# Mutating a nanobody against a plant ACB domain

The target is an acyl-CoA-binding (ACB) domain-containing protein from a flowering plant.

Target sequence: MGLKEDFEEYAEKAKALPETQSTSNEDKLILYGLFKHATVGVANTARPGMCNMRERAKWDAWEAVKDKSKEEAMNDYITKVKQLQEEAAAAGAC

Starting nanobody: DVQLQASGGGSVQAGGSLRLSCVASQNISRAPYLGWYRQVPGSQRERVALIFYRLTFYAGSVEGRFTISRDNAKNSIYLQMNNLKPEDSAVYYCRALGSGSYWGQGTQVTVSS

The two are predicted to dock like this:
């Protein structure tokens, strides 16, 4: 199996995470930034203005990944989803 | 794989400051995720600060009082804690994300009123 196929698999698995109480806004921003870089590459739009603070935070997370390849972003995305899955399981154990 | 050594804990009076340090056994300059967590006995571990590449995020309860930073040359992560309150008392853990999830051993912070 290739990296792109693994990335797509974990993108589907990530859809199950947001409703488990433990997925923070920060974790959502991290996943967004990695996904955008993995699929689009370096941020290619202007940073949103101050009237759109939510969109600015999303853009900033995307731009933060700019020094990585798409392949590195795919790997980091997979790792982050695995981490969130582990945290959800551990929270249930406590 | 990665070993993390946390230090800097201790006892302080409310309003005081402490600086926690976490030294990694391997180069962390390219790590995508570095963080500090805390845990009070009987409770779940709470994330208090994190670095995602060059962005930093803080829990609302510590925002404005705590600052996370790193020194890539020293392979170290820091947590500067100012204006400490008794509710900040906990065991603090550093964390790094690499090929897996790695934790440092805890360092106790006790804030007395």
């Amino acid at each position: 199996m290739g990296l792109k196929e693994d990335f797509e698999e974990y993108a589907e698995k990530a859809k199950a995470l947001p409703e488990t109480q433990s997925t923070s806004n920060e974790d959502k921003l991290i996943l967004y930034g990695l996904f955008k870089h993995a699929t689009v590459g370096v941020a290619n739009t202007a940073r949103p203005g101050m009237c759109n603070m939510r969109e600015r935070a999303k853009w900033d997370a995307w731009e933060a990944v700019k020094d990585k390849s798409k392949e590195e972003a795919m790997n980091d995305y997979i790792t982050k989803v695995k981490q969130l899955q582990e945290e959800a399981a551990a929270a249930g154990a406590c | 794989d990665v070993q993390l050594q946390a230090s800097g804990g201790g006892s302080v009076q409310a309003g005081g400051s402490l600086r926690l340090s976490c030294v990694a056994s391997q180069n962390i300059s390219r790590a995508p995720y570095l963080g500090w967590y805390r845990q009070v006995p009987g409770s779940q571990r709470e994330r208090v600060a994190l670095i995602f590449y060059r962005l930093t995020f803080y829990a609302g309860s510590v925002e404005g009082r705590f600052t996370i930073s790193r020194d890539n040359a020293k392979n170290s992560i820091y947590l500067q804690m100012n204006n400490l309150k008794p509710e900040d008392s906990a065991v603090y853990y550093c964390r790094a994300l690499g090929s897996g999830s790695y934790w440092g051993q805890g360092t106790q912070v006790t804030v007395s009123s």

Every structure and outcome here is computed, and nothing is measured in a laboratory. Numbering runs sequentially along each chain rather than following an antibody scheme.

The nanobody sits on a mostly helical surface. Its CDR2 loop lays Phe52, Tyr53, Leu55 and Phe57 across a hydrophobic patch that includes target Leu29, Ile30, Leu34, Ala61, Ala64 and Val65. CDR1 and CDR3 meet the target helix carrying Asp76, Thr79, Lys80 and Gln83, while framework Arg47 bonds with target Ser24 and Asp27. Each design mutates the best nanobody so far, called the parent.

Design 1. The mutations are Pro32 to Leu and Leu34 to Ile, both in CDR1. Pro32 rests on target Asp76, while the nanobody's Leu34 has no lasting contact. The pair improves predicted affinity and is carried forward. Leu32 reaches target Thr79 and Lys80 as well as Asp76, and Ile34 stays off the interface. Broader packing is a plausible cause, though Ile34 may contribute indirectly.

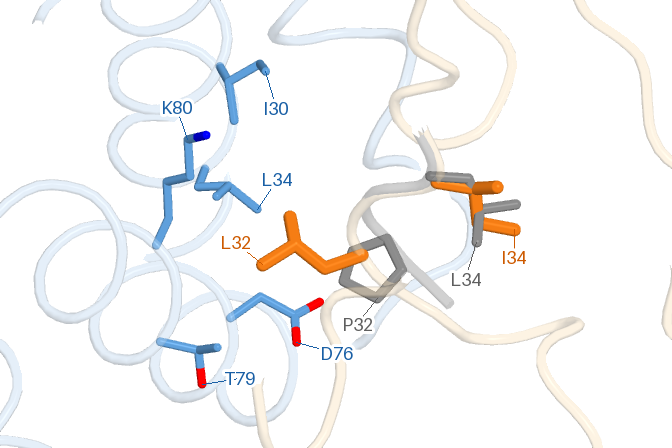
Pro32 to Leu and Leu34 to Ile near target Asp76, Thr79 and Lys80, with old side chains gray, new ones orange and target residues blue. The close-ups each come from a single predicted structure, whose polar contacts are dashed; a bond that most other predictions lack is treated as absent in the text.

Design 2. This design combines Tyr33 to His, Gly98 to Tyr and Ser99 to Asn. Tyr33 lies against target Ile30, Gly98 grazes target Thr79, and Ser99 has no stable partner. Against the parent, predicted binding is about equivalent, so the parent stays. His33 hydrogen-bonds to target Lys80, but nanobody Arg30 loses target Lys68, and the changes may cancel.

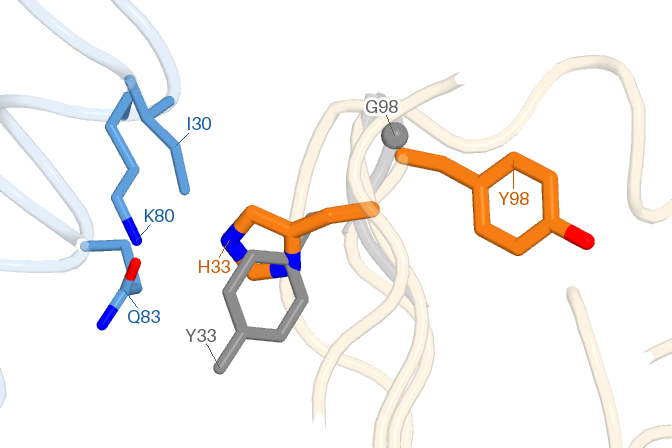
Tyr33 to His and Gly98 to Tyr, with target Ile30, Lys80 and Gln83.

Design 3. CDR2 takes Phe52 to Lys, Tyr53 to Glu and Arg54 to Glu. The two rings cover target Leu34, Val65 and their neighbors, and Arg54 pairs with target Asp67. Relative to the parent, the model strongly disfavors complex formation and finds no reliable pose. Burying charges against a hydrophobic patch is probably costly.

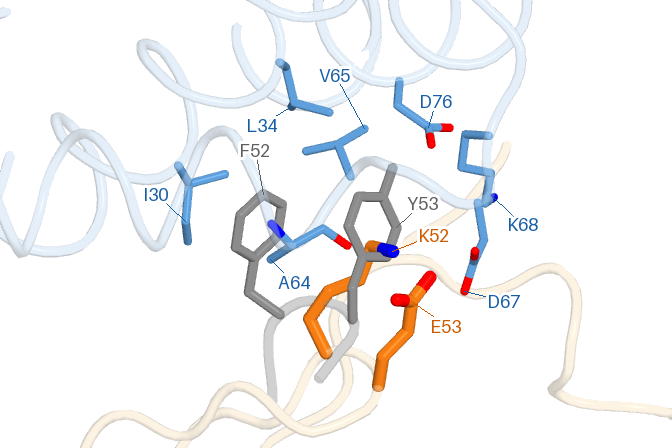
Phe52 to Lys and Tyr53 to Glu laid onto the parent's pose, with target Ile30, Leu34 and Val65.

Design 4. Arg54 to Tyr comes with Leu55 to Trp. Arg54 forms a salt bridge with target Asp67, and Leu55 sits on target Asp60, Ala61 and Ala64. The variant shows far poorer predicted binding. Its placement is uncertain, but losing the charge or crowding the alanines with a bulky ring could be responsible.

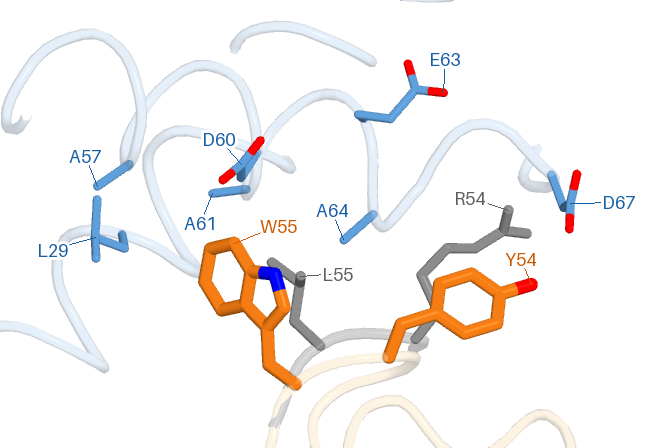
Arg54 to Tyr and Leu55 to Trp, with target Asp60, Ala61, Ala64 and Asp67.

Design 5. Phe52 to Arg and Leu55 to Tyr alter residues that together cover target Ile30, Leu34, Asp60, Ala61, Ala64 and Val65. The prediction marks the pair as strongly affinity-reducing. No dependable complex emerges, perhaps because this largely nonpolar surface cannot replace the water that arginine would have to shed.

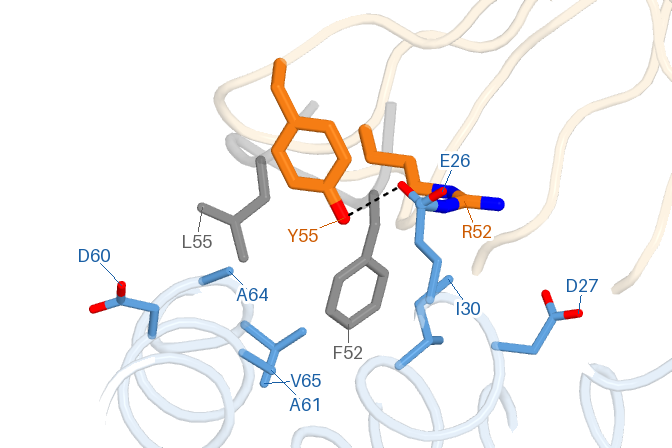
Phe52 to Arg and Leu55 to Tyr, with target Ile30, Ala61, Ala64 and Val65.

Design 6. The mutations are Phe52 to Tyr, Leu55 to Tyr and Phe57 to Tyr. The first two sit on the hydrophobic patch, and Phe57 leans on target Glu26 and Leu29. Together they greatly weaken predicted affinity, leaving the pose unresolved. The added hydroxyls need both room and hydrogen-bond partners, which this surface may not offer.

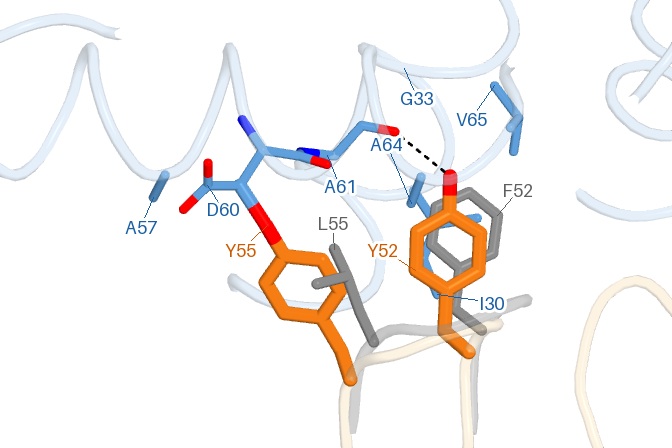
Phe52 to Tyr and Leu55 to Tyr, with target Ile30, Ala61 and Val65.

Design 7. Arg30 to Gln joins Tyr33 to His and Leu55 to Phe. On the target, Arg30 engages Lys68 and Glu72, Tyr33 touches Ile30, and Leu55 covers Asp60, Ala61 and Ala64. Compared with the parent, modelled binding is much weaker. His33 hydrogen-bonds to target Lys80 and Gln83, but Gln30 lacks the salt bridge to target Glu72. Phe55 keeps leucine's partners, yet nanobody Phe52 loses target Leu34 and Ala61, so the larger ring may disturb its neighbor.

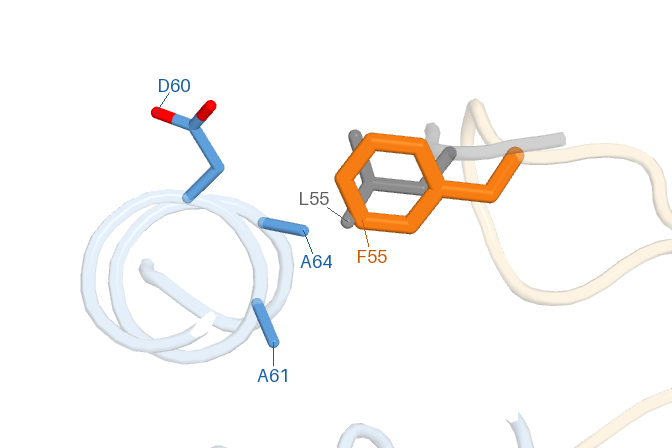
Leu55 to Phe, with target Asp60, Ala61 and Ala64.

Design 8. Phe57 to Leu is paired with Leu97 to Ala. Phe57 contacts target Glu26 and Leu29, while Leu97 in CDR3 spans target Thr79, Lys80 and Gln83. Relative to the parent, the pair is predicted to disfavor complex formation heavily. The model cannot place this nanobody with confidence; shrinking both side chains probably removes support at separate parts of the interface.

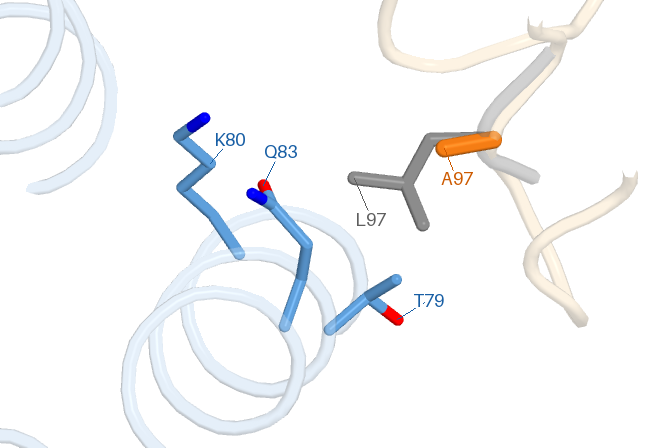
Leu97 to Ala laid onto the parent's pose, with target Thr79, Lys80 and Gln83.

Design 9. CDR2 receives Leu50 to Asn, Leu55 to Tyr and Phe57 to Tyr. Leu50 only brushes target Ile30, Leu55 covers the target's Ala61 and Ala64, and Phe57 meets target Glu26 and Leu29. The variant shows much poorer computed binding and no settled pose. It shares both tyrosines with design 6, which casts suspicion on them without clearing Asn50.

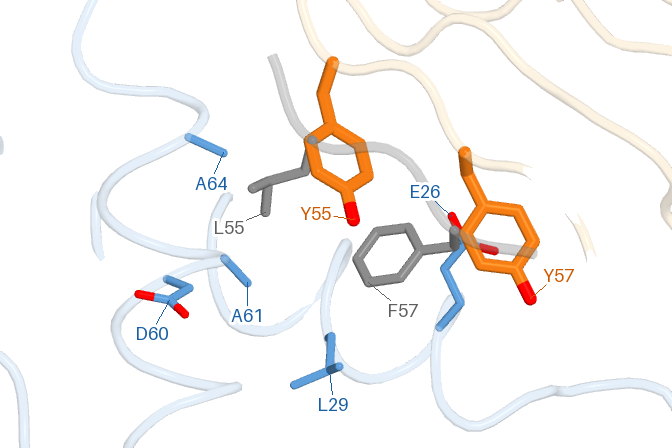
Leu55 to Tyr and Phe57 to Tyr, with target Glu26, Leu29, Ala61 and Ala64.

Design 10. Here the mutations are Leu32 to Gln, Leu50 to Ser and Leu55 to His. Leu32 lies along target Asp76, Thr79 and Lys80, Leu50 skims target Ile30, and Leu55 rests on the target's alanines. The set is predicted to be sharply affinity-reducing. No trustworthy pose remains, and trading leucines for polar residues likely sacrifices hydrophobic packing.

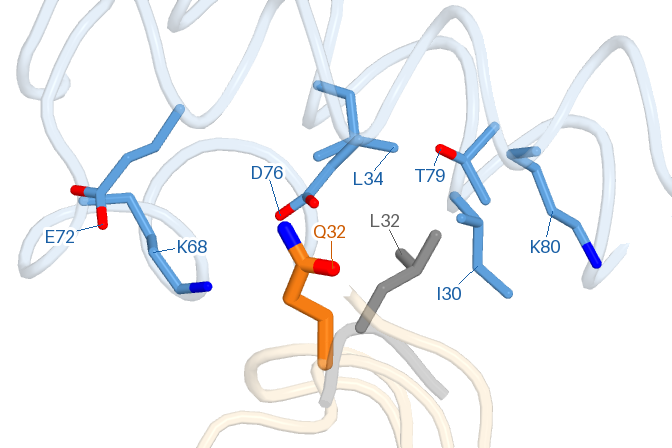
Leu32 to Gln laid onto the parent's pose, with target Asp76, Thr79 and Lys80.

Design 11. This design combines Tyr33 to His, Tyr53 to His and Ser99 to Asn. Tyr33 touches target Ile30; Tyr53 contacts target Leu34, Ala64, Val65 and Lys68 and hydrogen-bonds to Asp76; Ser99 has no stable partner. The mutations improve predicted affinity, making this the parent. His33 hydrogen-bonds to target Lys80, His53 retains only target Ala64, Val65 and Lys68, and nanobody Arg30 releases that lysine. Comparison with design 2 points toward His53, though that design also carries Tyr98, and the contacts do not explain why the smaller ring would help.

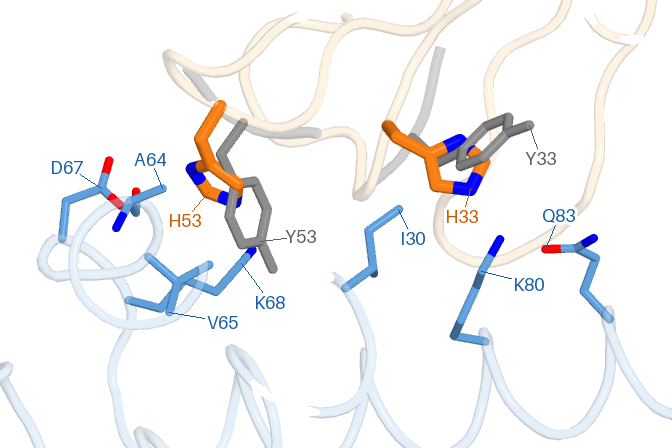
Tyr33 to His and Tyr53 to His, with target Ala64, Val65, Lys68 and Lys80.

Design 12. Leu32 to Ile accompanies Leu55 to Phe and Gly98 to Tyr. On the target, Leu32 meets Asp76, Thr79 and Lys80, Leu55 meets Asp60, Ala61 and Ala64, and Gly98 grazes Thr79. Against the parent, predicted binding is weaker. Ile32 loses target Lys80, which nanobody Leu97 picks up, and Arg30 loses its salt bridge to target Glu72. Phe55 and Tyr98 gain no partners. A poorer fit at position 32 or 55 may be responsible.

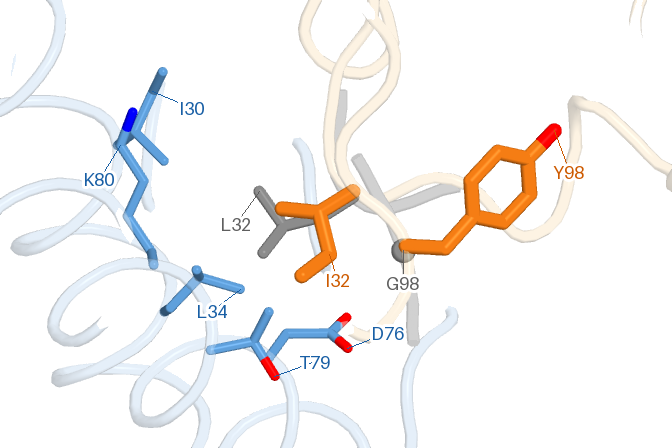
Leu32 to Ile and Gly98 to Tyr, with target Asp76, Thr79 and Lys80.

Design 13. The mutations are Tyr58 to Phe, Arg95 to Val and Gly98 to Tyr. Tyr58 has no lasting contact, Arg95 lies against target Gln83 and pairs with Glu87, and Gly98 grazes target Thr79. Relative to the parent, the model favors complex formation, and all three are kept. The new side chains make little contact, but framework Tyr37 now hydrogen-bonds to target Glu87 and Leu97 reaches target Lys80. Meanwhile, Arg30 and Leu32 lose target Glu72 and Lys80, respectively. The benefit may come from the interface resettling.

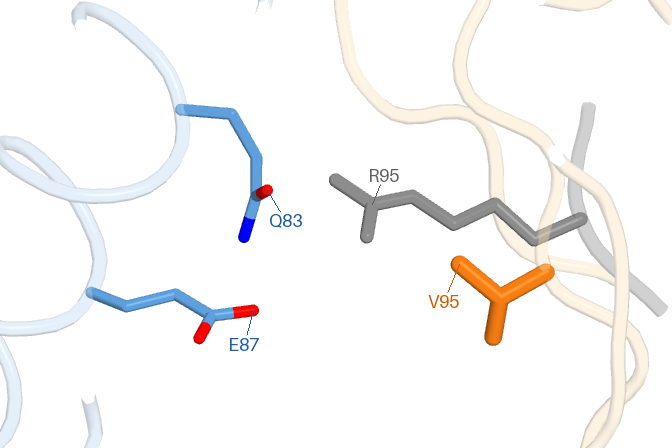
Arg95 to Val, with target Gln83 and Glu87.

Design 14. Phe52 to Trp comes with Leu55 to His and Leu97 to Gln. On the target, Phe52 covers Ile30, Leu34 and Val65, Leu55 covers Asp60, Ala61 and Ala64, and Leu97 spans Thr79, Lys80 and Gln83. The variant shows far poorer predicted binding. Trp52 spreads onto the target's alanines, but His55 keeps only target Ala64 and Gln97 loses target Lys80. Nanobody Arg54 also loses a salt bridge to target Asp60. Wider contact at one position apparently cannot offset losses around it.

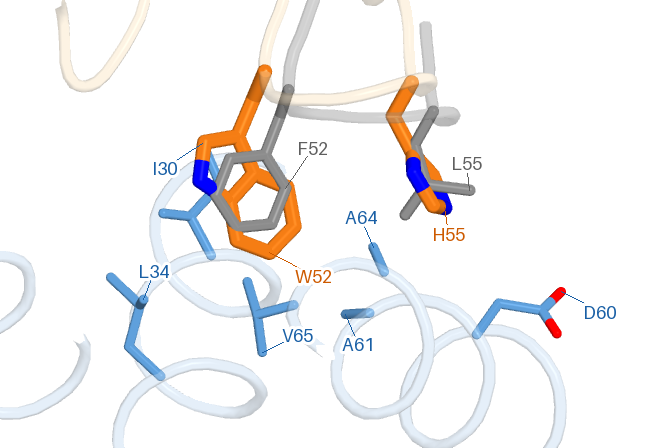
Phe52 to Trp and Leu55 to His, with target Ile30, Leu34, Ala61 and Ala64.

Design 15. This design makes Leu32 to Ile, Arg54 to Gly and Leu97 to Val. Both leucines lie on the target helix around Thr79, and in this parent Arg54 forms salt bridges with target Asp60 and Glu63. The prediction classes the set as affinity-reducing. Ile32 keeps the same partners, but Gly54 cannot pair with the acids and Val97 reaches only target Gln83. Lost charge pairing and shorter reach are both plausible causes.

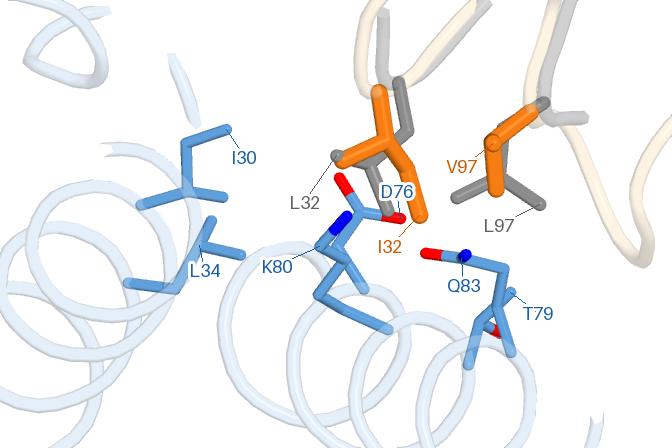
Leu32 to Ile and Leu97 to Val, with target Asp76, Thr79, Lys80 and Gln83.

Design 16. His33 to Tyr, His53 to Tyr and Asn99 to Ser restore starting residues. His33 bonds to target Lys80, His53 rests on target Ala64, Val65 and Lys68, and Asn99 skims target Thr79. Compared with the parent, computed binding is much weaker. The tyrosines hydrogen-bond to target Asp76, Lys80 and Gln83, yet Tyr37 loses target Glu87 and Arg54 trades target Asp60 for Asp67, nearing the like-charged Lys66. The larger rings may gain local bonds at the expense of the overall fit.

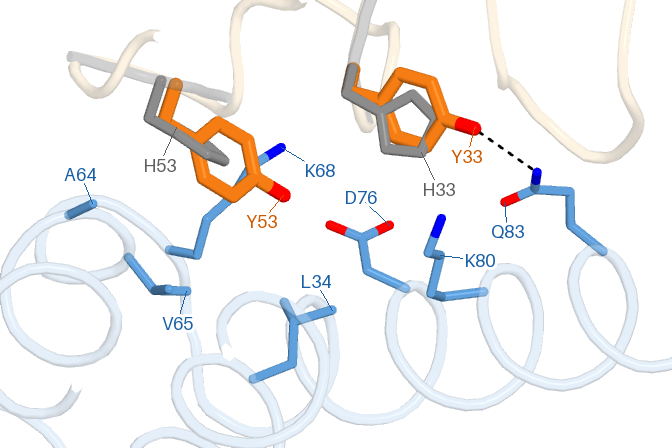
His33 to Tyr and His53 to Tyr, with target Lys68, Asp76, Lys80 and Gln83.

Design 17. Leu32 to Phe is paired with Asn99 to Val. Leu32 touches target Asp76 and Thr79, and Asn99 just brushes the latter. Relative to the parent, the pair is predicted to disfavor complex formation. Phe32 adds target Leu34 and Lys80, Val99 stays marginal, and Arg30 regains target Glu72. These contacts do not explain the decline.

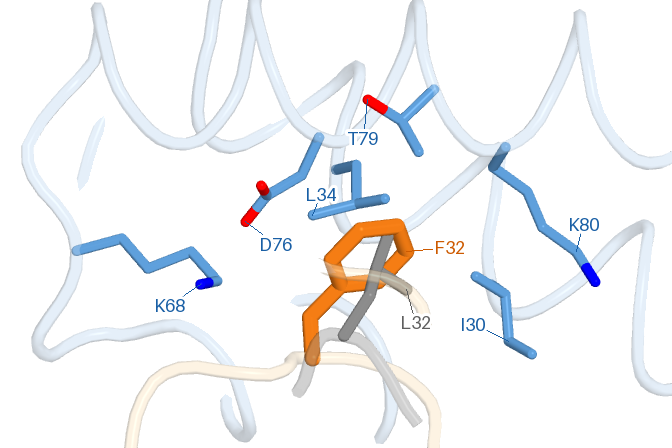
Leu32 to Phe, with target Leu34, Asp76, Thr79 and Lys80.

Design 18. The mutations are His33 to Tyr, Phe52 to Ile and His53 to Trp. His33 bonds to target Lys80, while Phe52 and His53 share the patch around target Val65. The variant shows much poorer modelled binding, with no convincing pose. Enlarging both histidines while removing the central phenyl ring probably spoils the shape match.

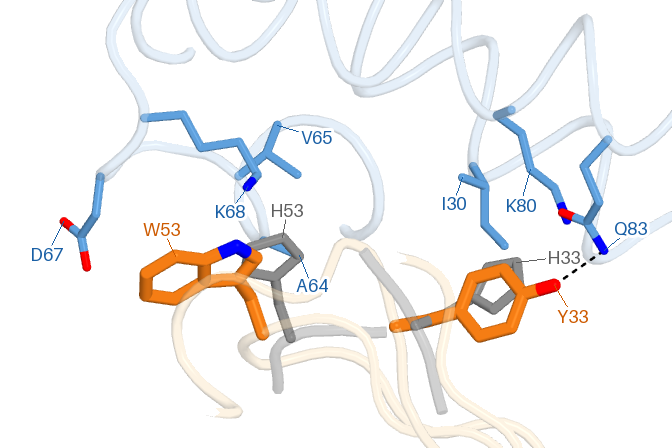
His33 to Tyr and His53 to Trp, with target Val65, Lys68 and Lys80.

Design 19. Arg54 to Lys comes with Phe57 to Val. Arg54 pairs with target Asp60 and Glu63, and Phe57 lies against target Glu26 and Ile30. The prediction marks the pair as strongly affinity-reducing. Lys54 holds no stable contact despite keeping the charge, Val57 retains only target Glu26, and Leu32 slips off target Thr79. Arginine's broad charged tip and phenylalanine's reach may both matter.

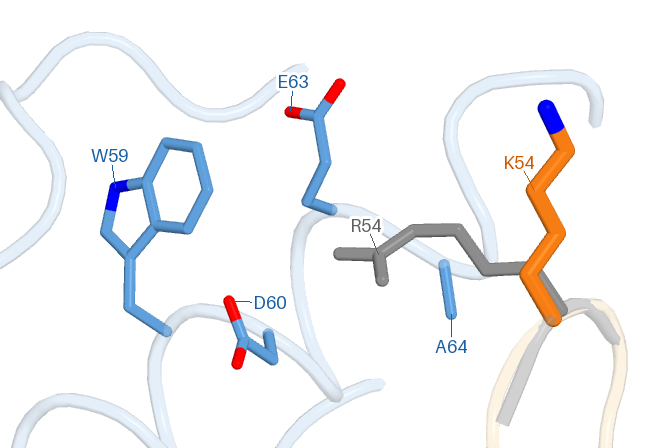
Arg54 to Lys, with target Asp60, Glu63 and Ala64.

The best overall is design 13, which has a confidently modelled interface and far better predicted binding than the start. It carries Pro32 to Leu, Tyr33 to His, Leu34 to Ile, Tyr53 to His, Tyr58 to Phe, Arg95 to Val, Gly98 to Tyr and Ser99 to Asn.

Final nanobody: DVQLQASGGGSVQAGGSLRLSCVASQNISRALHIGWYRQVPGSQRERVALIFHRLTFFAGSVEGRFTISRDNAKNSIYLQMNNLKPEDSAVYYCVALYNGSYWGQGTQVTVSS

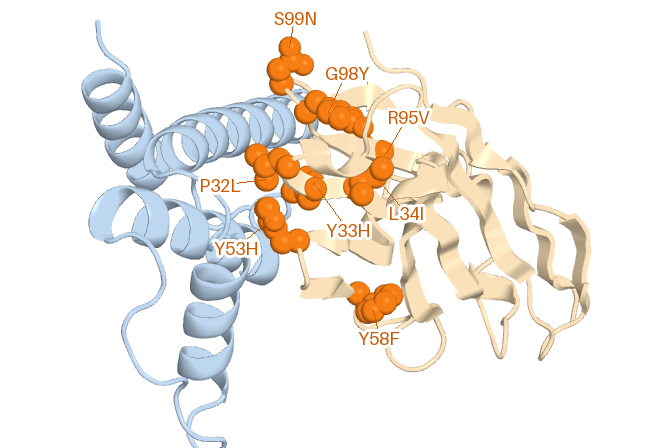
The final complex, with the target pale blue, the nanobody pale orange and side chains that differ from the start as orange spheres.

Because the mutations come in groups, the preference at any single position is an inference. The predictions favor a hydrophobic CDR2 core: Phe52 on target Ile30, Leu34 and Val65, Leu55 over target Ala61 and Ala64, and Phe57 against target Glu26 and Ile30. They also favor leucines at nanobody positions 32 and 97, along the target helix from Asp76 to Gln83.

Around that core, they favor compact histidines at positions 33 and 53, facing target Lys80 and Val65 respectively, and an arginine at 54 that pairs with target Asp60 and Glu63. Framework Tyr37 and Arg47 add polar links to target Glu87 and Asp27, though neither is tested by mutation.

The predictions argue against charge, added polarity or a change of size at nanobody positions 52, 55 and 57, and against shortening Arg54 or Leu97. They favor side chains that preserve the fit of the whole interface, even where a larger one would touch more of the target.